Sequence changes in a nanobody against a bifunctional nuclease family protein

The target was a bifunctional nuclease family protein from Propionibacteriaceae; the sequence used may be one domain of it. The binder was a nanobody of 122 residues, a single antibody domain that meets its target through three loops, CDR1, CDR2 and CDR3. Residues in both chains are numbered sequentially from the first one shown. Structures and outcomes alike were computed, not measured, so whether any of these designs binds is unknown.

Target sequence: MIQLLFGDVRVTDHAVSPVLVLKELDGERQLAIWISAAAGAAILSALEPESVDYPSTHDLLVEALASQGALIERLNITSAADGIFHAELSINGMTVTCRASDGVALALRCGAPMFVADEVMADAGVTQAQLAAGDEWPESTADEVEQFRAFLANVNADDFDERS
Starting binder sequence: QVQLQESGGGLVQAGGSLRLSCAASGTSSRFYLMGWYRQAPGKEREFVATITIKRYGRYADSVKGRFTISRDNAKNTVYLQMNSLKPEDTAVYYCAVWDVNHASANGSADYWGQGTQVTVSS

Modelled complex:
């Protein structure tokens, strides 16, 4: 297993779907995982303080586990096929299957370490040089960042309106 | 530049308590993770505790139940309450922070404090 850190959530010119970037702890390889816009918002929300309102679903899940004395010990990305990354959480010695994006959203909230199987990194990992050379991994532009920020603002407004 | 100021170390008898503080200054950046590491003489620096911006704490097995980590997000300050101290807890305690806006991607903390000595006498 290779330890990963959160890198970024990026938006590309060719799709509105964001890309989750996870970086090798002590190396130059990265995983790029296509995720839904909602998953991207949930992951970025993990990097913000607690809301003064009701918790999000991912916040609530961590709180519910903690209320039962359950600790998310680690996230493992165990396999990848056709751009789909399979993951599992280790919770009090038990494994629970999850989407990679949900696993990351939860791990960032509770400070759980994240890992990837050696073979997944070998098959799907890219270096920064490979990202710079490939069209699949464009750098975010100011317009793309603004579009994603606007998406997040609309999701929050819709949630607030539905709750009011 | 970010500056970390640790305080609260000192000499204490076994069974006693200390409270460490680490205030981050010189920036408006948010730290998604803050924590404490320690290094005893002749040993490698080891993890003690971390706390996320959502205030969920994690602990090394050797300190669970005795140490409590907390943070004040408005003050960019992390605390370590150390109870039931043992001679084995004697070390220099280092504050560590991870800034969301920095490209330090390899898992090392973005900023480290200079350390505060904790000495537990038997």

The site on the target combined a greasy surface with charged edges. Leu47 sat at the end of a helix, followed by a loop carrying Glu48, Pro49 and Glu50, with Asp59 and Val62 on a neighbouring helix. Beside them ran the stretch from Ala107 to Pro113, and the strand residues Leu5 and Phe6 lay at another edge. In the starting model, CDR2 supplied most of the contacts. Arg30 and Tyr32 of CDR1 approached Glu48 and Leu47, and Val100 of CDR3 also rested against Leu47.

Each mutant below was compared with the parent sequence, meaning the best design at that point. A mutant replaced the parent only if it was predicted to be better.

1. The first mutant carried Arg58 to Leu, in CDR2. In the parent, the Arg58 side chain hydrogen-bonded to the backbone of target residues Ile72 and Gly111 and lay against Gly111 and Ala112. The binder with Leu58 should bind the target much less avidly than the parent sequence, by prediction, so the parent was kept. The model gave no trustworthy placement for Leu58, so its contacts could not be read. A likely reason is that leucine's side chain cannot form hydrogen bonds.

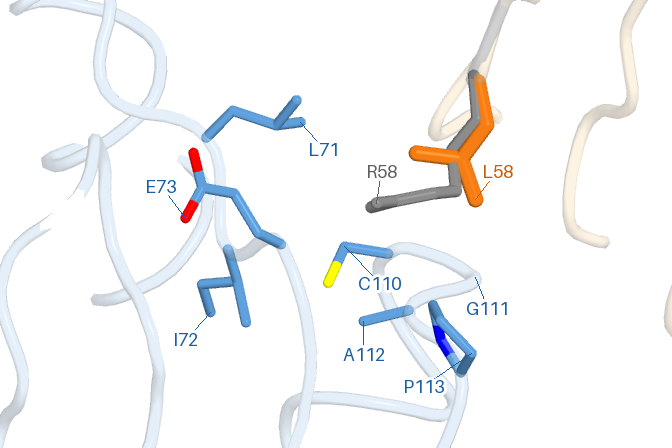
Arg58 to Leu, with the mutant laid onto the parent's pose: old side chain gray, new one orange, and target residues, including Ile72, Gly111 and Ala112, blue. In every panel, a dashed line is a polar contact in that particular model; the text follows the consensus of the predictions, so the two can differ.

2. The next mutation was Ala105 to Trp, in CDR3. Ala105 was small and made only slight contact with the target's Leu5. Trp105 vs. the parent sequence: predicted equivalent, and the parent stayed. The new side chain reached Val21, Lys23, Gln30 and Gln128 of the target, with a hydrogen bond to Gln128. The contacts do not explain why so many new neighbours brought no predicted gain.

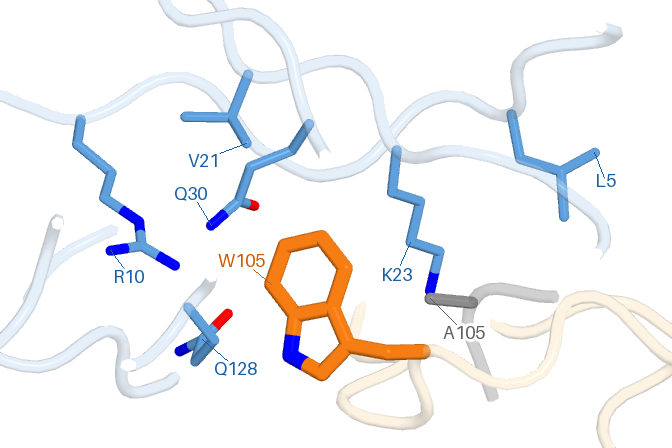
Ala105 to Trp, drawn with target residues Val21, Lys23, Gln30 and Gln128, among others.

3. This mutant changed Tyr32 to Ala, in CDR1. The tyrosine ring had rested against the target's Leu47. Ala32 vs. the parent sequence, in predicted binding: a tie, so the parent was unchanged. Ala32 only grazed Leu47, and Arg58 lost its contact with Ala112. Perhaps the ring's contact with Leu47 contributed little in this parent.

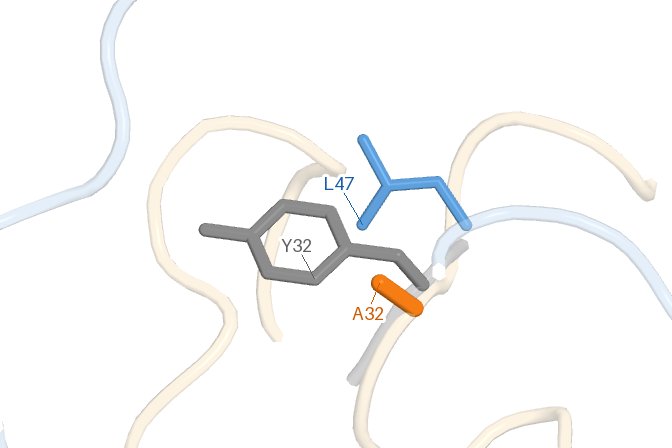
Tyr32 to Ala, drawn with target residue Leu47.

4. Two CDR2 mutations were made together: Tyr56 to Glu and Arg58 to Ile. Tyr56 had lain against Val62 and Cys110 of the target, while Arg58 made the backbone hydrogen bonds and contacts described for the first mutant. As a variant of the parent sequence, the double mutant was predicted to be a much weaker binder of the target, and it was dropped. Neither new side chain could be placed reliably. Ile58, like Leu58, has no side-chain hydrogen bonds to offer, which might account for much of the loss, but the share due to Glu56 cannot be separated.

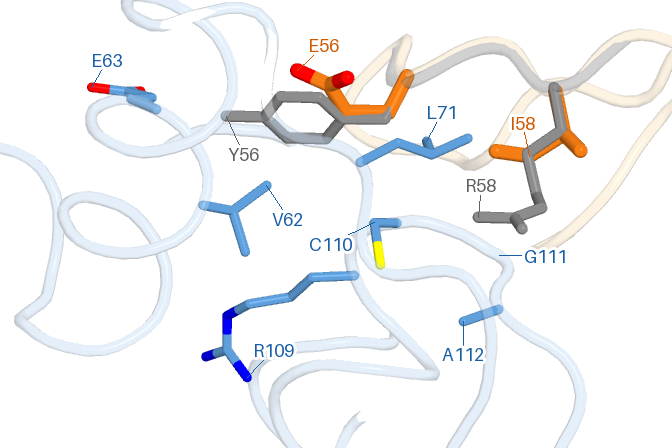
Tyr56 to Glu and Arg58 to Ile, with the mutant laid onto the parent's pose and target residues including Val62, Cys110, Gly111 and Ala112.

5. Another CDR2 pair followed: Thr52 to Ile and Arg58 to Leu. The Thr52 side chain hydrogen-bonded to the backbone of the target's Arg109 and touched Arg109 and Cys110; Arg58 had the same role as before. The interface after both mutations was predicted to be far less stable than the parent's, and the parent remained. No reliable placement emerged for either residue. Since Arg58 to Leu had brought a large predicted loss by itself, this mutant says little about Ile52.

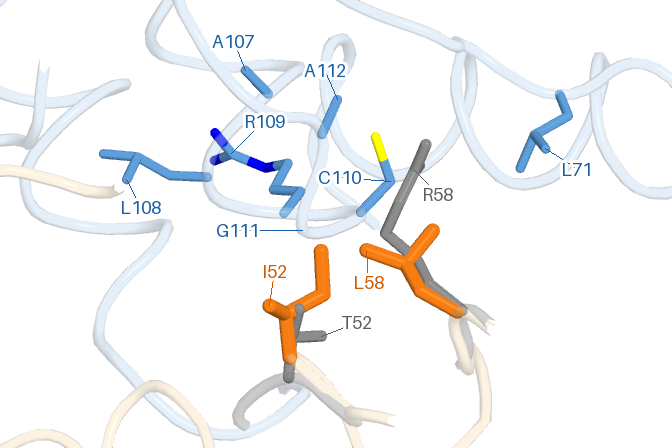
Thr52 to Ile and Arg58 to Leu, with the mutant laid onto the parent's pose and target residues including Arg109, Cys110, Gly111 and Ala112.

6. Position 105 was changed again, this time from Ala to Arg. As before, the alanine had only a light touch on Leu5. With Arg105, the predicted affinity of the binder for the target stayed where it was, and so did the parent. The long side chain made only fleeting contact with Leu5 and Leu25. Both are uncharged, so the arginine probably found no partner for its charge.

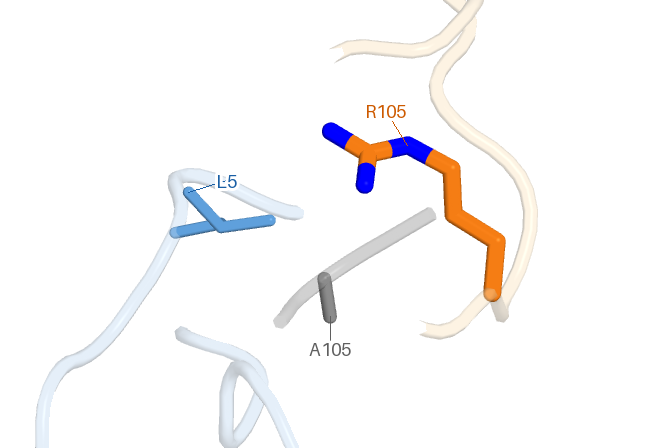
Ala105 to Arg, with the old binder laid onto the new pose and target residue Leu5.

7. The same alanine was then changed to leucine: Ala105 to Leu. The starting contact was again the slight one with Leu5. The binder with Leu105 should bind the target more avidly than the parent sequence, by prediction, and it became the new parent. Leu105 settled against Phe6 and Leu47 of the target, and the neighbouring Asn106 now touched Leu5. The likely reason is a greasy side chain of suitable size meeting greasy target residues.

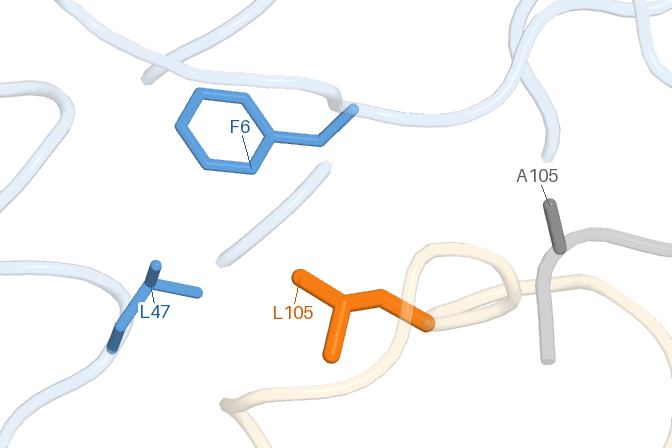
Ala105 to Leu, with the old binder laid onto the new pose and target residues Phe6 and Leu47.

8. On the Leu105 parent, Lys54 was changed to Tyr, in CDR2. The lysine formed a salt bridge with the target's Asp59, hydrogen-bonded to the backbone of Ser45 and Glu48, and lay against Ala46 and Arg109, the last despite their like charges. Tyr54 vs. the parent sequence: predicted much weaker, so the parent was retained. The new residue had no dependable placement. Tyrosine is neutral and cannot replace the salt bridge, which may explain the loss.

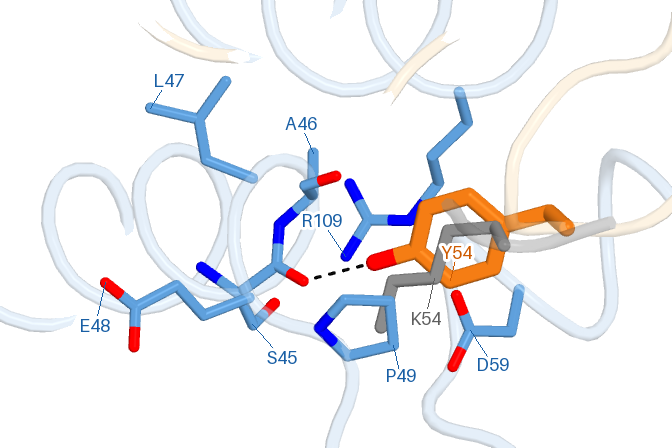
Lys54 to Tyr, drawn with target residues including Ser45, Ala46, Glu48, Asp59 and Arg109.

9. Arg58 was changed to Gly. In this parent, its side chain hydrogen-bonded to the backbone of Ile72 and rested on Gly111 and Ala112. Gly58 vs. the parent sequence, in predicted binding: advantage to the parent, which was kept. Gly58 had no lasting contact with the target, and Lys54 lost its contact with Arg109. Glycine has no side chain with which to replace what arginine did.

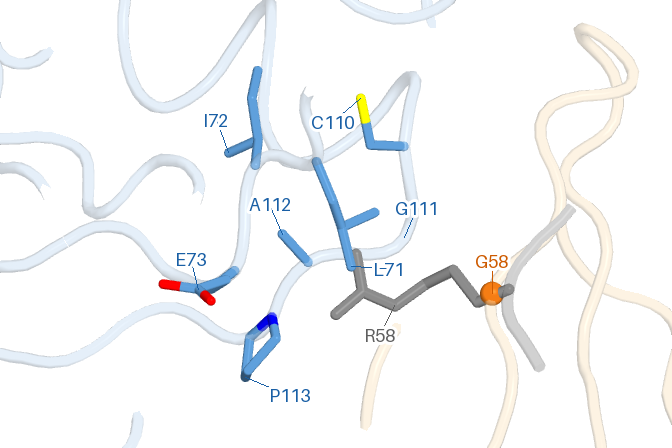
Arg58 to Gly, drawn with target residues including Ile72, Gly111 and Ala112.

10. This mutant paired Arg30 to Glu, in CDR1, with Thr52 to Gly, in CDR2. Arg30 had formed a salt bridge with the target's Glu48, and Thr52 hydrogen-bonded to the backbone of Arg109 while touching Arg109 and Cys110. As a variant of the parent sequence, the double mutant was predicted to be a much weaker binder of the target, and the parent stood. Neither replacement was placed with confidence. Glu30 would put a negative charge where a positive one had faced Glu48, and Gly52 has no side chain to hydrogen-bond, but the two effects cannot be told apart.

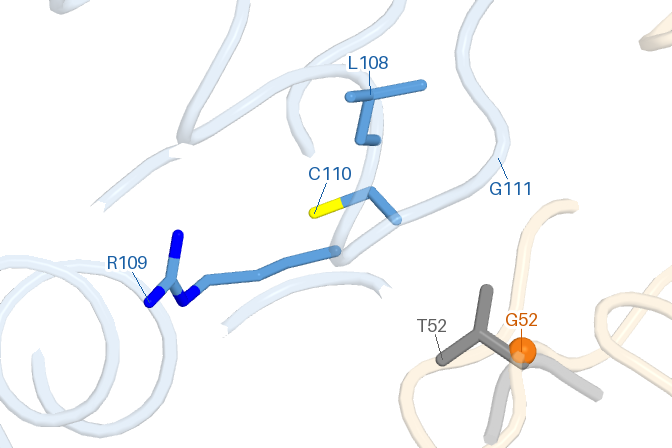
Thr52 to Gly, drawn with target residues including Arg109 and Cys110.

11. Tyr32 to Val, in CDR1, was combined with Ser104 to Asp, in CDR3. Tyr32 now lay against both Leu47 and Leu108 of the target and hydrogen-bonded to the backbone of Leu108; Ser104 had only a passing contact with Leu5. The interface after both mutations was predicted to be less stable than the parent's, so the parent was unchanged. Val32 kept Leu47 only, Asp104 sat against Leu5, and Val100 gained Leu47. Leu105, however, lost Phe6 and Leu47, and Asn106 lost Leu5. The loss of these greasy CDR3 contacts may be the cause, though neither mutation can be singled out.

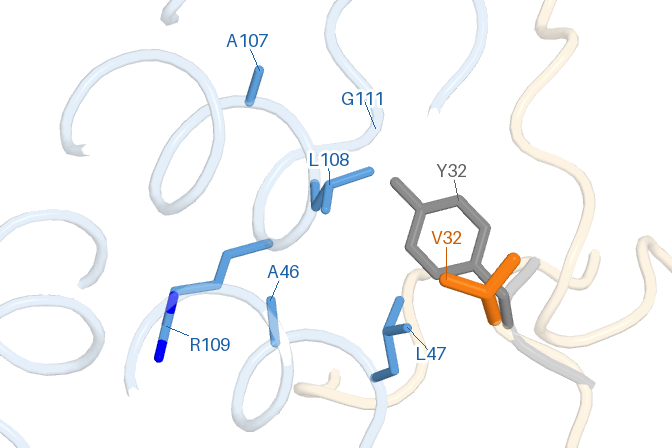
Tyr32 to Val, drawn with target residues including Leu47 and Leu108.

12. Ile53 was changed to Lys, in CDR2. The isoleucine nestled against Leu47, Glu48 and Pro49 of the target. With Lys53, the predicted affinity of the binder for the target fell sharply, and the parent was kept. Lys53 touched the same three residues and Val100 gained Leu47, but Leu105 lost both Phe6 and Leu47. A charged side chain probably suits a place beside Leu47 poorly, even with Glu48 nearby.

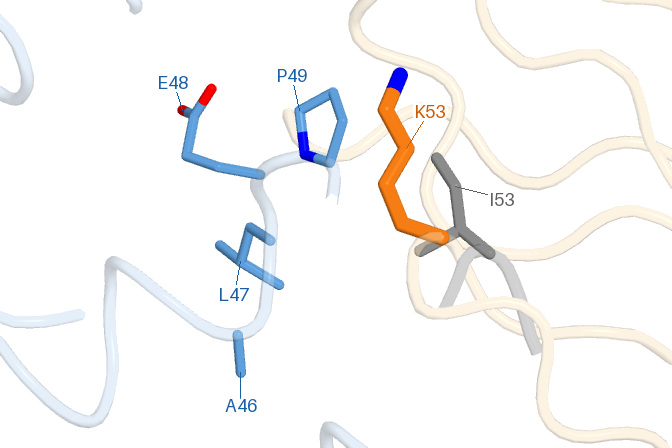
Ile53 to Lys, drawn with target residues Ala46, Leu47, Glu48 and Pro49.

13. Two CDR3 mutations came together: Asn106 to Gly and Ser108 to Asp. The Asn106 side chain hydrogen-bonded to the backbone of the target's Leu4 and touched Leu5, whereas Ser108 had no lasting contact. The binder with both mutations should bind the target more avidly than the parent sequence, by prediction, and it became the new parent. Gly106 only brushed Leu5, and Asp108 made no steady contact. Instead, the backbone of Ala103 hydrogen-bonded to Lys23, and the backbones of Leu105 and Phe6 hydrogen-bonded to each other. Glycine's flexibility may have helped the loop settle, but the pair was never split.

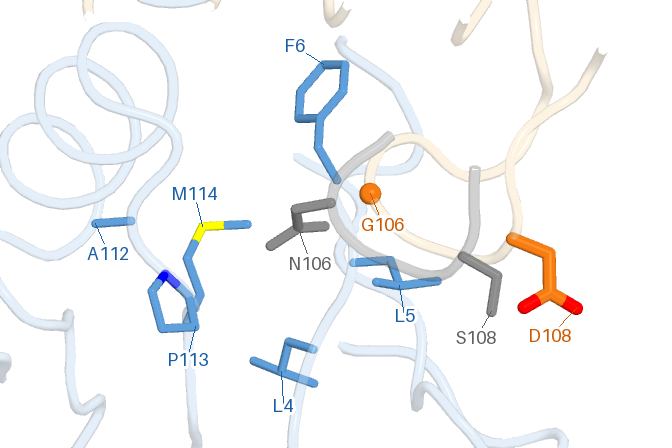
Asn106 to Gly and Ser108 to Asp, drawn with target residues including Leu4, Leu5 and Phe6.

14. On this newer parent, Ser104 was changed to Ala. The serine rested against the target's Leu5. Ala104 vs. the parent sequence: predicted equivalent, so the parent stayed. Ala104 kept the contact with Leu5, and Arg30 gained one with Pro49. The serine hydroxyl had made no hydrogen bond to the target, so its removal probably cost little.

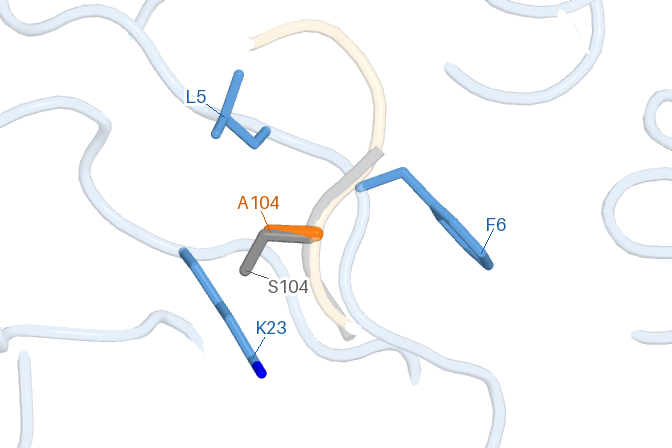
Ser104 to Ala, drawn with target residues Leu5, Phe6 and Lys23.

15. Ile53 was changed to Leu, a residue of the same size and greasiness. The isoleucine still lay against Leu47, Glu48 and Pro49. Leu53 vs. the parent sequence, in predicted binding: advantage to the parent, which was retained. Leu53 touched the same three residues, while Arg30 gained Pro49 and Lys54 gained a packing contact with Asp59. The contacts do not explain the loss; the different branching of the two side chains is one possibility.

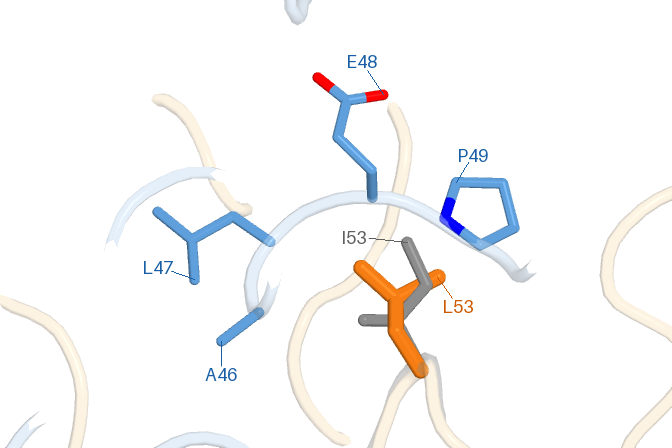
Ile53 to Leu, drawn with target residues Ala46, Leu47, Glu48 and Pro49.

16. Tyr56 was changed to Arg. The ring had covered Val62, Leu71 and Cys110 of the target. As a variant of the parent sequence, the Arg56 mutant was predicted to be an equally effective binder of the target, and the parent was unchanged. Arg56 kept Val62, added Glu63 and Arg109, and formed a salt bridge with Glu63; Val100 also gained Leu47. The new salt bridge may have paid for the lost greasy contacts.

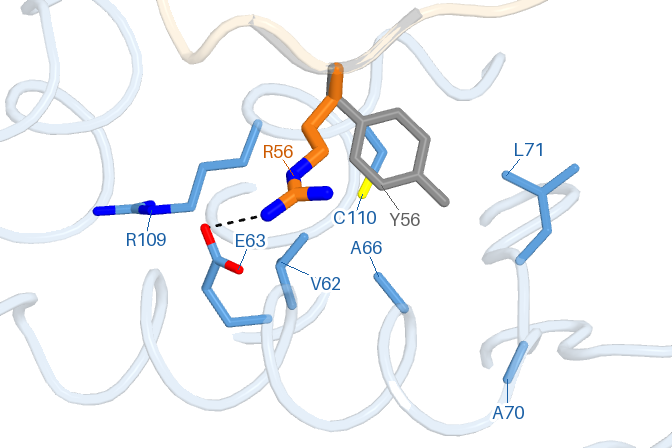
Tyr56 to Arg, drawn with target residues including Val62, Glu63, Leu71, Arg109 and Cys110.

17. Ser104 was changed to Asp, this time alone. Serine's contact was again with Leu5. The interface after this mutation was predicted to be as stable as the parent's, so the parent was kept. Asp104 held on to Leu5 and formed a salt bridge with the target's Lys23, and Lys54 gained a contact with Asp59, but the Ala103 backbone lost its hydrogen bond to Lys23. One link to Lys23 seems to have replaced another.

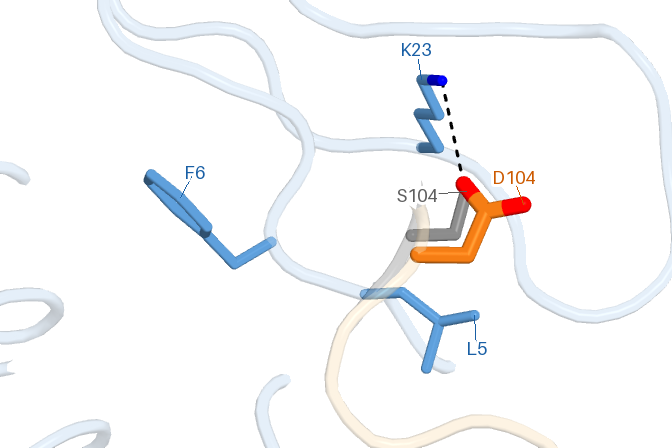
Ser104 to Asp, drawn with target residues Leu5, Phe6 and Lys23.

The overall best design was therefore the starting nanobody with Ala105 to Leu, Asn106 to Gly and Ser108 to Asp. It was predicted to bind far better than the start.

Final binder sequence: QVQLQESGGGLVQAGGSLRLSCAASGTSSRFYLMGWYRQAPGKEREFVATITIKRYGRYADSVKGRFTISRDNAKNTVYLQMNSLKPEDTAVYYCAVWDVNHASLGGDADYWGQGTQVTVSS

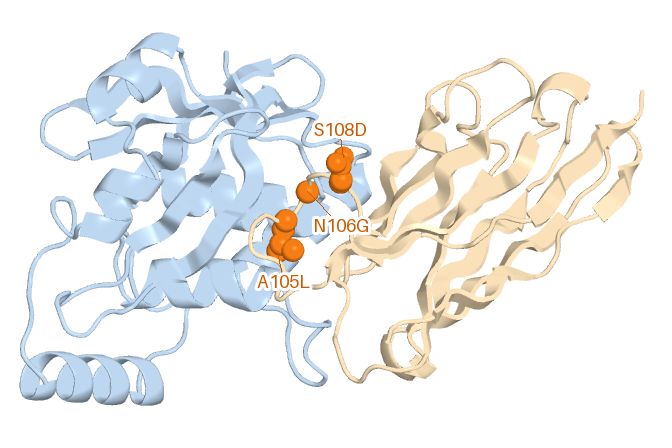
The whole final complex, with the target pale blue, the binder pale orange, and the side chains that differ from the start shown as orange spheres.

What this target wants from a binder, as far as the predictions go, is a polar, well-anchored CDR2 and a greasy CDR3 tip. Position 58 favors arginine, which reaches the target's backbone near Ile72: leucine and glycine each lost, and isoleucine lost alongside a second change. Position 54 favors a positive side chain for Asp59, though only tyrosine was tried against it. Position 53 favors isoleucine beside Leu47; lysine was much worse, and even leucine was worse. Threonine at 52 looks useful for its hydrogen bond to the backbone of Arg109, but it was changed only in company, so its own weight is uncertain.

In CDR3, position 105 favors a mid-sized greasy residue against Phe6 and Leu47; tryptophan and arginine brought no gain over alanine. Glycine at 106 and aspartate at 108 helped as a pair, with the credit unassigned. Other positions looked more forgiving. Position 104 accepted alanine or aspartate, and position 56 accepted arginine, while glutamate there remains unresolved. Tyr32 could become alanine in the starting design without predicted loss, but it gained contacts later, and its change to valine was tested only with a second mutation.

The predictions advise against removing the arginine at 58, placing a charge at 53, or giving up the lysine at 54. They also suggest that added contacts alone are a poor guide, since several mutants gained neighbours without any predicted gain in binding.